Biochemist: What is the target here, and what are we starting from?

Structural biologist: The target is a beta-mannosidase Ig-fold domain-containing protein from the bacterium Novipirellula artificiosorum, and the sequence may be just one domain of it. The binder is a nanobody, numbered straight along its chain rather than by an antibody scheme. Everything said here about structure and binding comes from computation; none of it has been measured at the bench.

Target sequence: MDVHHRPTLKVMFVEDGIQISTDNFARQVTLEVPGGSGTVFEDNYFDLVPGTSRTIRLIHATKGNTVRVSAVSAEPVEVEIP

Starting nanobody, the first parent: DVQLVESGGGLVHPGGSLRLSCAASGRTFSYYAMGWFRQAPGKDREFVAAIGQISRTTYYADSVQGRFTISRDNDKNSVYLQMNSLKPEDTAVYYCAARRWVAPRFRADDFDYWGRGTQVTVSS

Modelled complex:
Amino acid sequence: MDVHHRPTLKVMFVEDGIQISTDNFARQVTLEVPGGSGTVFEDNYFDLVPGTSRTIRLIHATKGNTVRVSAVSAEPVEVEIP
Amino acid sequence: DVQLVESGGGLVHPGGSLRLSCAASGRTFSYYAMGWFRQAPGKDREFVAAIGQISRTTYYADSVQGRFTISRDNDKNSVYLQMNSLKPEDTAVYYCAARRWVAPRFRADDFDYWGRGTQVTVSS
């Protein structure tokens, strides 16, 4: 694990939720919908190691809302719910 | 998988306007984030504009901010680039690009699907 490089997150919507991967260890991956929607994430605030991915289901997702995915020292990624 | 075909390029005088179109084929177009890149002779492809899956967010390179507008129509599987106030330095081949994996940056390496490009020439 290369602790000297900021992790770069990548995010993709799939039919069953949001898939998240990282190129370096990402601590405390956090999903949110800015502006306080009723969307609930099946899991949140988790660590992610490179070479793996997590698919997080969304409950009460609203088409067009933005999901912001962040982690410690990572640039946030914003994706729109299709 | 998605296939992309650009159109609308051409020759225009400085100060003129062009509208580029990108037709996408394949299923689930709304799952793709879209962008436009351009490449002038002897230079690397550079980012021009990007748009989220349903048009909520748009991003522009500093060199085109205020002059170019990206838009999309998911019912027609299409992305557009309205280019106003064109300058000779806008001369390039313009490429439509798509990605499913969204990264925080707009590097060409972050886009997986590309059209063949359409030439835009801005000249007196």
């Amino acid at each position: 694990m290369d602790v000297h490089h900021r992790p770069t997150l990548k995010v993709m919507f799939v039919e069953d939720g949001i898939q998240i991967s990282t190129d370096n260890f990402a601590r405390q991956v956090t999903l949110e919908v800015p502006g306080g929607s009723g969307t609930v994430f099946e899991d949140n605030y988790f660590d992610l190691v490179p070479g793996t991915s997590r698919t997080i289901r969304l409950i009460h997702a609203t088409k067009g809302n933005t999901v912001r995915v962040s982690a410690v020292s990572a640039e946030p990624v914003e994706v729109e719910i299709p | 998988d998605v296939q992309l075909v650009e159109s609308g390029g051409g020759l225009v005088h400085p100060g003129g306007s062009l509208r580029l179109s990108c037709a996408a084929s394949g299923r689930t177009f709304s799952y793709y984030a879209m962008g436009w890149f351009r490449q002038a002779p002897g230079k690397d492809r550079e980012f021009v504009a990007a748009i989220g899956q349903i048009s909520r967010t748009t991003y522009y390179a500093d060199s085109v901010q205020g002059r170019f507008t990206i838009s999309r129509d998911n019912d027609k599987n299409s992305v557009y680039l309205q280019m106003n106030s064109l300058k000779p330095e806008d001369t390039a081949v313009y490429y439509c690009a798509a990605r499913r994996w969204v990264a925080p940056r707009f590097r060409a390496d972050d886009f997986d699907y590309w059209g063949r490009g359409t030439q835009v020439t801005v000249s007196s």

Biochemist: What does the site look like?

Structural biologist: It is mostly strand. The target's Leu9 to Val14 form one stretch, with Gln19 to Ser21, Gly64 to Thr66 and Val77 to Glu80 alongside, and loop residues such as Thr8, Glu75 and Pro82 at the margins. So there are nonpolar side chains, exposed strand backbone, and charges from Lys10, Glu75, Glu78 and Glu80. Each replacement is made on the parent, the best design so far.

Biochemist: The first round puts glycine in place of Arg100, in CDR3. That removes a long, charged side chain.

Structural biologist: It ranks far worse, so the parent stays. Arg100 packs against the target's Met12, and its side chain hydrogen-bonds to the backbone of Phe13. With glycine, the model finds no placement it can trust. Glycine has no side chain to make either contact, which probably explains the loss.

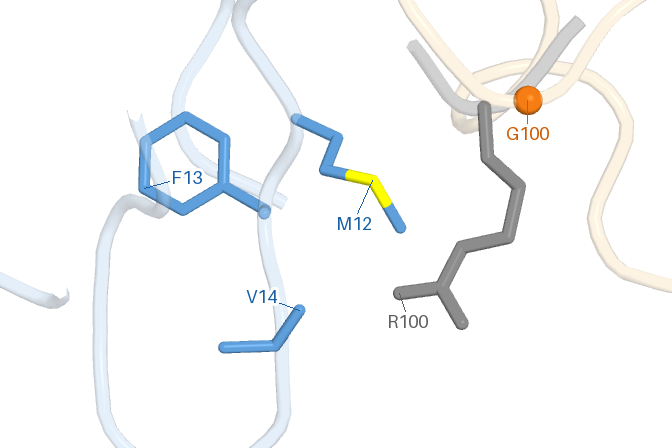
Glycine in place of Arg100, with the old side chain in gray, the new residue in orange and the target's Met12, Phe13 and Val14 in blue. Only one of the repeated predictions is pictured each time, with dashes for its possible hydrogen bonds; the text goes by what most predictions agree on, which may be fewer bonds.

Biochemist: Next, two replacements together: tryptophan in place of Ser30 in CDR1, and glutamine in place of Trp101 in CDR3.

Structural biologist: The pair is predicted to weaken binding severely, and the parent is kept. Ser30 only grazes the target's Pro82, while Trp101 covers Lys10, Val11, Met12, Gln19, Ile20 and Ser21. Neither new residue gets a dependable position. Glutamine is smaller and more polar than tryptophan, a plausible handicap, but this round can't separate the two changes.

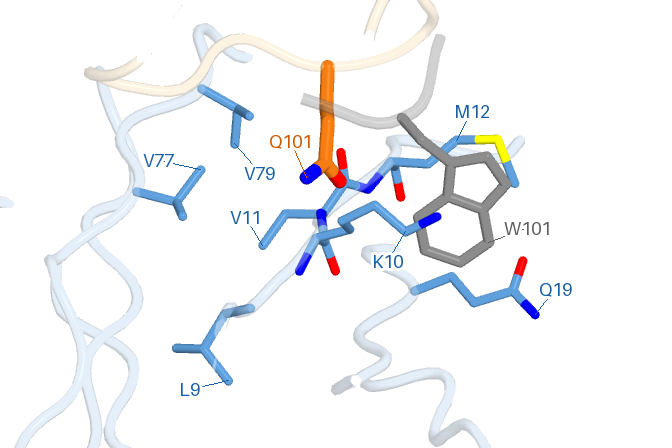
Glutamine in place of Trp101, laid onto the earlier design's pose, near the target's Lys10, Val11, Met12 and Gln19.

Biochemist: Now phenylalanine in place of Trp101, on its own. It is still aromatic, but smaller.

Structural biologist: This ranks far worse too, and the parent is unchanged. Phenylalanine keeps contact with the target's Lys10 and Met12 but gives up Val11, Gln19, Ile20 and Ser21. Elsewhere, the binder's Tyr31 loses Phe13 and Val14, and the backbone of Gln53 loses a hydrogen bond to Glu80. Arg105 gains a salt bridge with the target's Asp23 and packing on Thr8, without rescuing the prediction. The smaller ring likely covers too little.

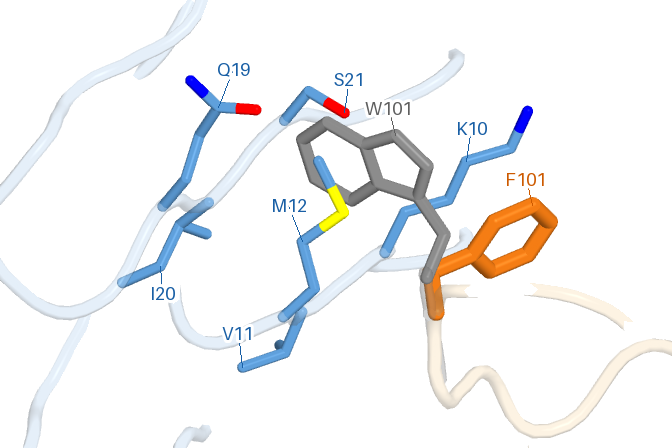
Phenylalanine in place of Trp101, beside the target's Lys10, Val11, Met12, Gln19, Ile20 and Ser21.

Biochemist: Tyrosine in place of Pro104, further along CDR3. Does a larger aromatic residue help there?

Structural biologist: No, the replacement ranks worse, though not drastically, and the parent stands. Pro104 sits against the target's Thr8, Glu75 and Val77; tyrosine holds only Glu75. Its bulk may fit this spot less well than the compact proline.

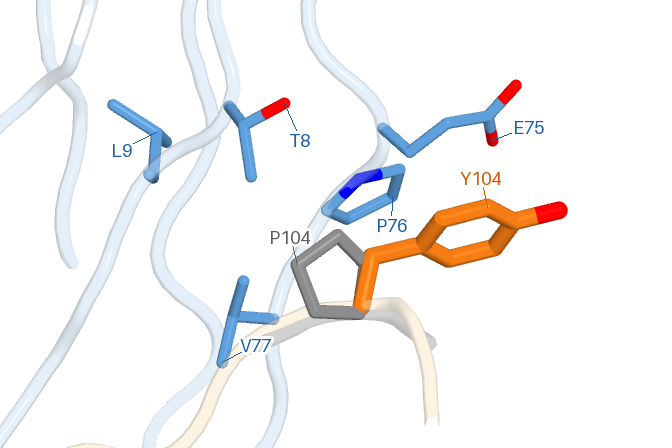
Tyrosine in place of Pro104, near the target's Thr8, Glu75 and Val77.

Biochemist: Methionine in place of Gly52, in CDR2. That adds a flexible nonpolar side chain where there was none.

Structural biologist: It is predicted to weaken binding by a large margin, so it isn't carried forward. Gly52 makes only slight contact with the target's Glu80, and methionine finds no lasting contact of its own. Meanwhile Tyr31, in the neighboring CDR1, loses Phe13, Val14 and Pro82. The added bulk may disturb how the loops settle.

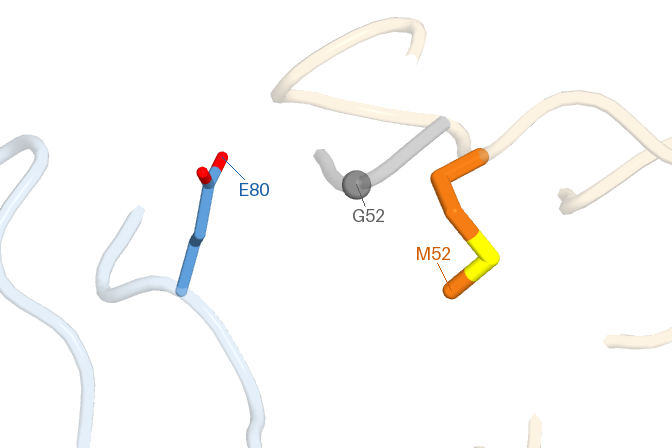
Methionine in place of Gly52, with the target's Glu80.

Biochemist: Isoleucine in place of Val102, in CDR3. That is one extra carbon.

Structural biologist: The two rank about the same, and the parent keeps its valine. Both residues share a backbone-to-backbone hydrogen bond with the target's Val11 and pack against Val77 and Val79. Both side chains are branched and nonpolar, so similar behavior makes sense.

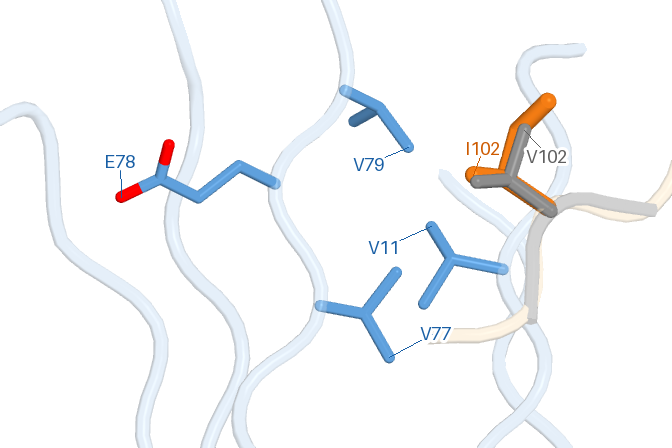
Isoleucine in place of Val102, near the target's Val11, Val77 and Val79.

Biochemist: Another pair: leucine in place of Ser30 in CDR1, and leucine in place of Tyr59 in CDR2.

Structural biologist: Together they rank far worse, and the parent remains. In the parent, Ser30 lightly touches the target's Pro82 and Tyr59 lightly touches Glu78. The model can't place either leucine reliably. Such small starting contacts don't explain so large a drop, and nothing here says which leucine matters more.

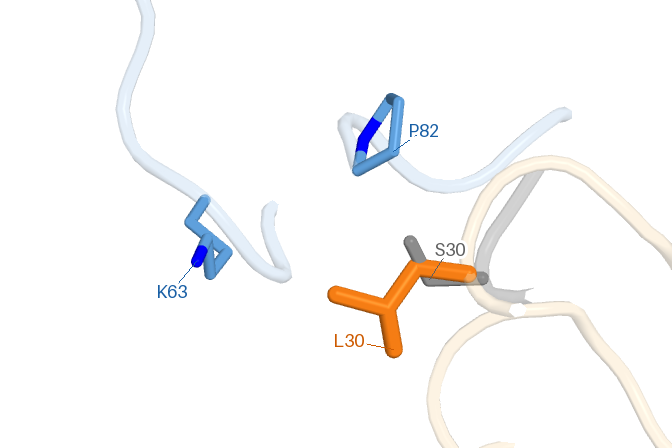
Leucine in place of Ser30, near the target's Lys63 and Pro82.

Biochemist: Back to CDR3, with serine in place of Trp101.

Structural biologist: That is predicted to weaken binding greatly, so the tryptophan stays. Its broad contact, from the target's Lys10 to Met12 and across to Gln19, Ile20 and Ser21, has no trustworthy counterpart in the serine model. Serine is small and polar, and probably can't cover that surface.

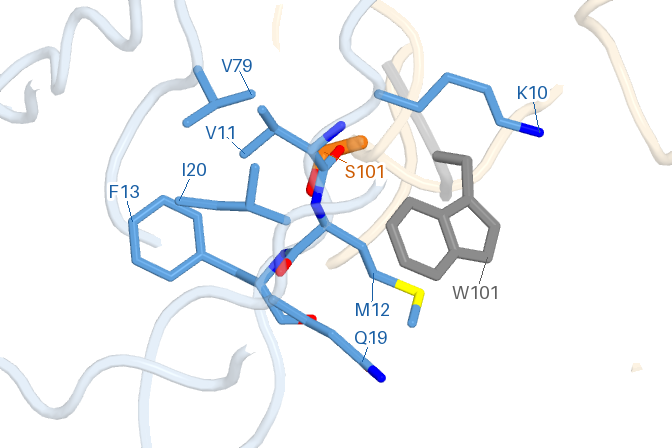
Serine in place of Trp101, laid onto the earlier design's pose, near the target's Lys10, Val11, Met12, Gln19 and Ile20.

Biochemist: Arginine in place of Gly52 in CDR2, combined with histidine in place of Ala103 in CDR3. The arginine would at least bring positive charge toward an acidic residue.

Structural biologist: Even so, the pair ranks far worse, and the parent holds. Gly52 has its slight contact with the target's Glu80, and Ala103 brushes Leu9, Lys10 and Val77. In the new model neither replacement has a position worth reading. Both side chains are much larger than those they replace, which may be the trouble, but their effects can't be told apart.

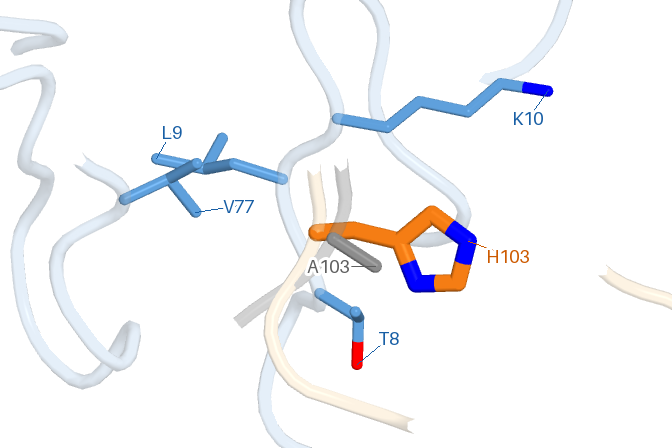
Histidine in place of Ala103, near the target's Thr8, Leu9, Lys10 and Val77.

Biochemist: Tyrosine in place of Ser30, with lysine in place of Gly52. Positive charge again, now with an aromatic residue in CDR1.

Structural biologist: This is another large predicted loss, and the parent is kept. Yet both newcomers do make contact: Tyr30 packs on the target's Pro82 and Lys52 on Glu80. The side chain of Ser55 also gains a hydrogen bond to Glu80, and the binder's Asp110 a salt bridge with Lys10. Against that, Tyr31 loses Phe13 and Val14, and the backbone of Gln53 loses its hydrogen bond to Glu80. New local contacts seem not to make up for those losses, though the pair hides which change is to blame.

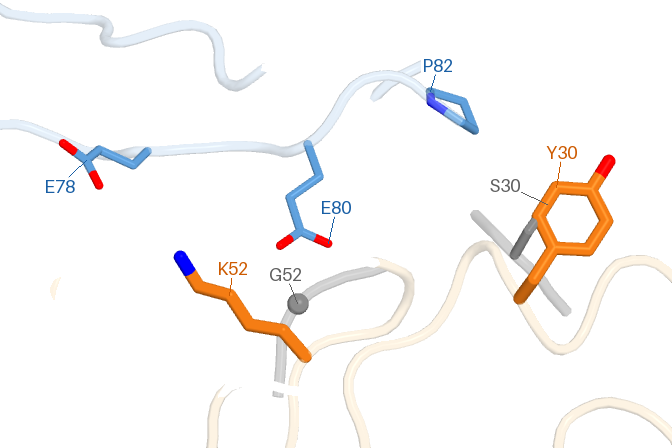
Tyrosine in place of Ser30 and lysine in place of Gly52, near the target's Glu78, Glu80 and Pro82.

Biochemist: Proline in place of Tyr31, in CDR1.

Structural biologist: It ranks far worse, and Tyr31 stays in the parent. That tyrosine packs against the target's Phe13, Val14 and Pro82, all nonpolar. With proline the model offers no reliable arrangement. Proline lacks the aromatic ring and is much smaller, so it probably can't fill the same space.

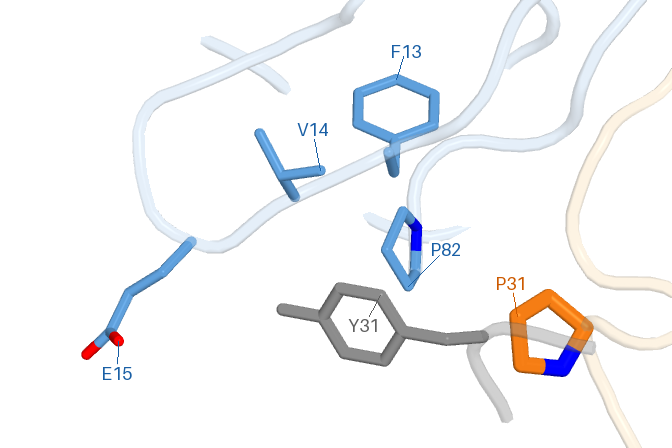
Proline in place of Tyr31, near the target's Phe13, Val14 and Pro82.

Biochemist: Methionine in place of Trp101. It is long and nonpolar, but not aromatic.

Structural biologist: Binding is predicted to weaken, plainly but less than with the most damaging replacements. The parent is unchanged. Methionine keeps the target's Lys10 and Met12 and loses Val11, Gln19, Ile20 and Ser21; Arg56 picks up packing on Gly64. Phenylalanine kept the same two residues and ranked far worse, so an aromatic ring alone isn't what counts. Tryptophan's size is the likelier advantage.

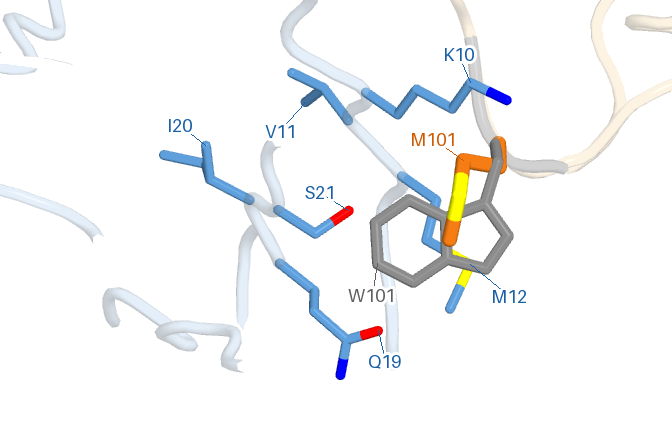
Methionine in place of Trp101, beside the target's Lys10, Val11, Met12, Gln19, Ile20 and Ser21.

Biochemist: Isoleucine in place of Arg100. This keeps some bulk but drops the charge.

Structural biologist: It ranks far worse, and arginine remains. This round is informative because isoleucine still packs on the target's Met12. What disappears is the side-chain hydrogen bond to the backbone of Phe13, which isoleucine, being nonpolar, can't make. That bond therefore looks important, and glycine at this position would lack it too.

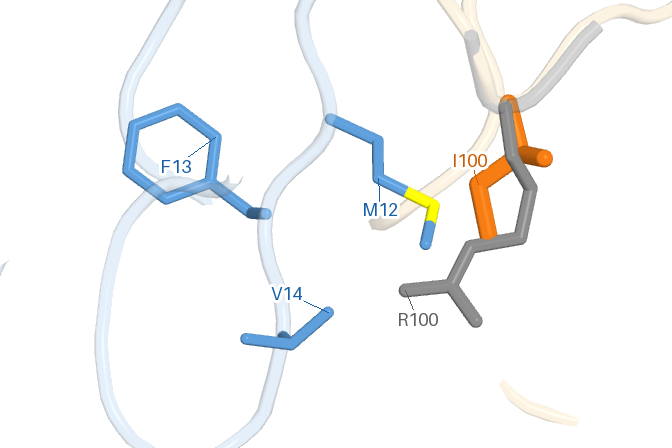
Isoleucine in place of Arg100, near the target's Met12, Phe13 and Val14.

Biochemist: Leucine in place of Tyr31, together with leucine in place of Gly52.

Structural biologist: The pair ranks worse, and the parent stays put. Leu31 holds none of Tyr31's contacts with the target's Phe13, Val14 and Pro82 in a lasting way, and Leu52 adds nothing beyond glycine's faint touch on Glu80. Gln53 loses both its hydrogen bonds with Glu80, and Ile54 its packing on Lys63. A new salt bridge between the binder's Asp110 and the target's Lys10 doesn't offset this. The two leucines can't be judged separately.

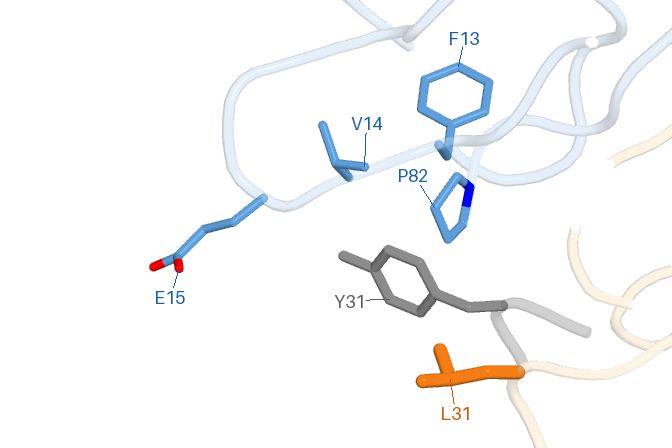
Leucine in place of Tyr31, near the target's Phe13, Val14 and Pro82.

Biochemist: Serine in place of Tyr31, alone.

Structural biologist: Predicted binding falls a long way, so Tyr31 is retained. The serine model has no placement to rely on, and the tyrosine's packing on the target's Phe13, Val14 and Pro82 has no visible substitute. A small polar side chain is probably a poor match for that nonpolar group.

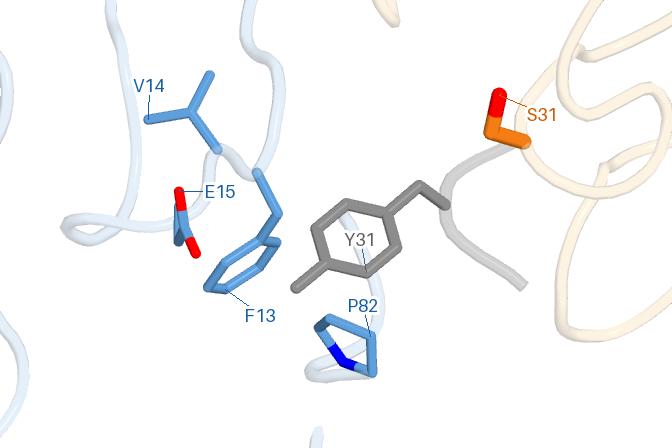
Serine in place of Tyr31, near the target's Phe13, Val14 and Pro82.

Biochemist: Asparagine in place of Ser55 in CDR2, with glutamate in place of Asp109 in CDR3. Both are modest changes of size.

Structural biologist: This pair ranks better and becomes the new parent. The contacts don't explain why. Ser55's backbone hydrogen bond to the target's Glu80 is gone, and Asn55 has no steady contact. Residue 109 has none before or after. Ile54 also loses Lys63, and Arg56 loses its packing on Glu80 and its backbone hydrogen bond there. The credit can't be divided between the two replacements.

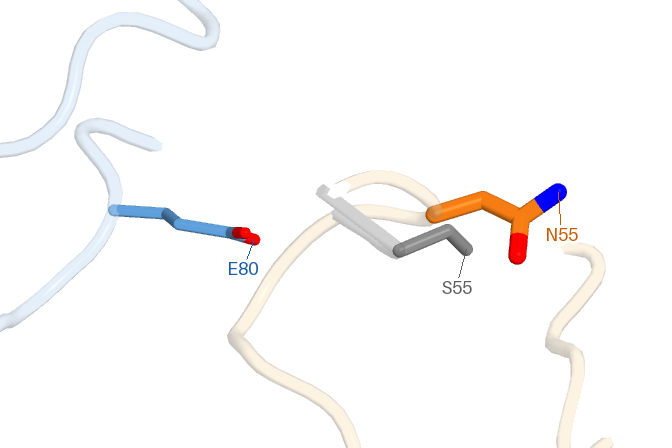
Asparagine in place of Ser55, with the target's Glu80.

Biochemist: On that new parent, alanine in place of Ile54, in CDR2. That trims a nonpolar side chain.

Structural biologist: It is predicted to strengthen binding, and the parent now carries Ala54. Ile54 packed on the target's Gly64 and Glu80; alanine keeps Glu80 along with the backbone hydrogen bond to it, and drops Gly64. The backbones of Asn55 and Arg56 each gain a hydrogen bond to Glu80. Perhaps the smaller side chain lets the loop sit closer to the strand.

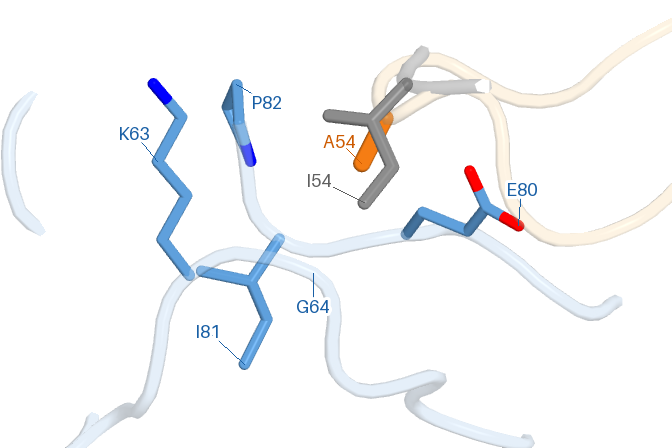
Alanine in place of Ile54, near the target's Lys63, Gly64 and Glu80.

Biochemist: Leucine in place of Thr57 in CDR2, with valine in place of Ala103 in CDR3. Both are more nonpolar than what they replace.

Structural biologist: The pair ranks better and is carried forward. Thr57 hydrogen-bonded to the target's Glu80 through both backbone and side chain. Leu57 keeps the backbone bond and packs on Thr66, Glu78, Val79 and Glu80. Val103 adds Thr8 to the Lys10 contact alanine already had. There are small losses: Asn55's backbone bond to Glu80, Arg56's packing on Gly64 and Trp101's on Ile20. Added nonpolar contact is a reasonable explanation, but the two changes share the credit.

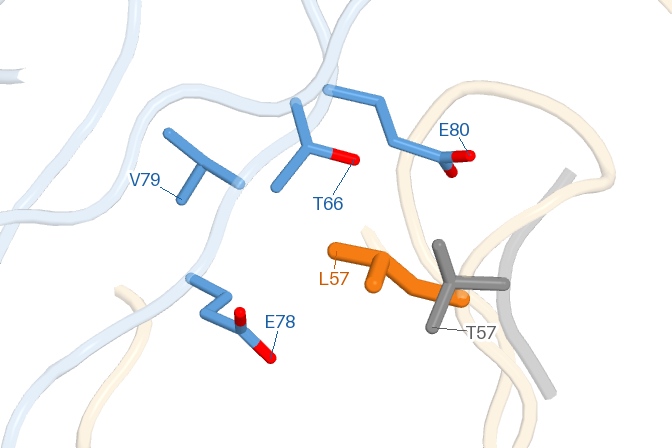
Leucine in place of Thr57, near the target's Thr66, Glu78, Val79 and Glu80.

Biochemist: Where does that leave us?

Structural biologist: With this parent as the overall best. It differs from the starting nanobody by Ala54, Asn55, Leu57, Val103 and Glu109, and it is predicted to bind far better. The model is also sure of how it sits.

Best design: DVQLVESGGGLVHPGGSLRLSCAASGRTFSYYAMGWFRQAPGKDREFVAAIGQANRLTYYADSVQGRFTISRDNDKNSVYLQMNSLKPEDTAVYYCAARRWVVPRFRAEDFDYWGRGTQVTVSS

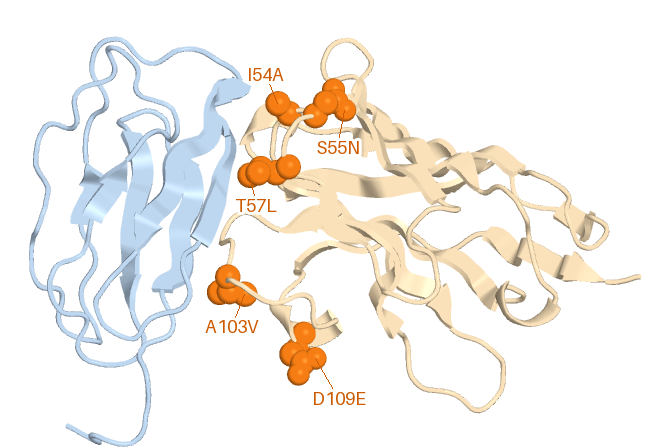
The whole complex, with the target in pale blue, the nanobody in pale orange and the side chains that differ from the start as orange spheres.

Biochemist: So what does this target want from a binder?

Structural biologist: The predictions favor a large tryptophan at 101, spread over the target's Lys10 to Met12 and Gln19 to Ser21 region; phenylalanine, methionine and serine each rank worse there alone. They favor arginine at 100, whose side chain reaches the backbone of Phe13, and tyrosine at 31 against Phe13, Val14 and Pro82. Position 102 takes valine or isoleucine equally well beside Val77 and Val79, and proline outranks tyrosine at 104.

Biochemist: And in CDR2, along Glu80?

Structural biologist: There the backbone does much of the work, with hydrogen bonds to Glu80 from Gln53, Ala54, Arg56 and Leu57. The predictions favor a small alanine at 54. Leucine at 57 looks promising, as does valine at 103, but they were only tried together. The same doubt covers asparagine at 55 and glutamate at 109, whose benefit has no visible cause.

Biochemist: What should a designer avoid?

Structural biologist: Shrinking Trp101, losing the polar reach of Arg100, or replacing Tyr31. Keep glycine at 52 as well: methionine alone ranks far worse, and arginine, lysine and leucine all appear in losing pairs, so positive charge near Glu80 is no guarantee of a gain. Larger residues at 30 also appear only in losing pairs, which makes serine the cautious choice, not a proven need. Whether any of these designs truly binds remains to be tested.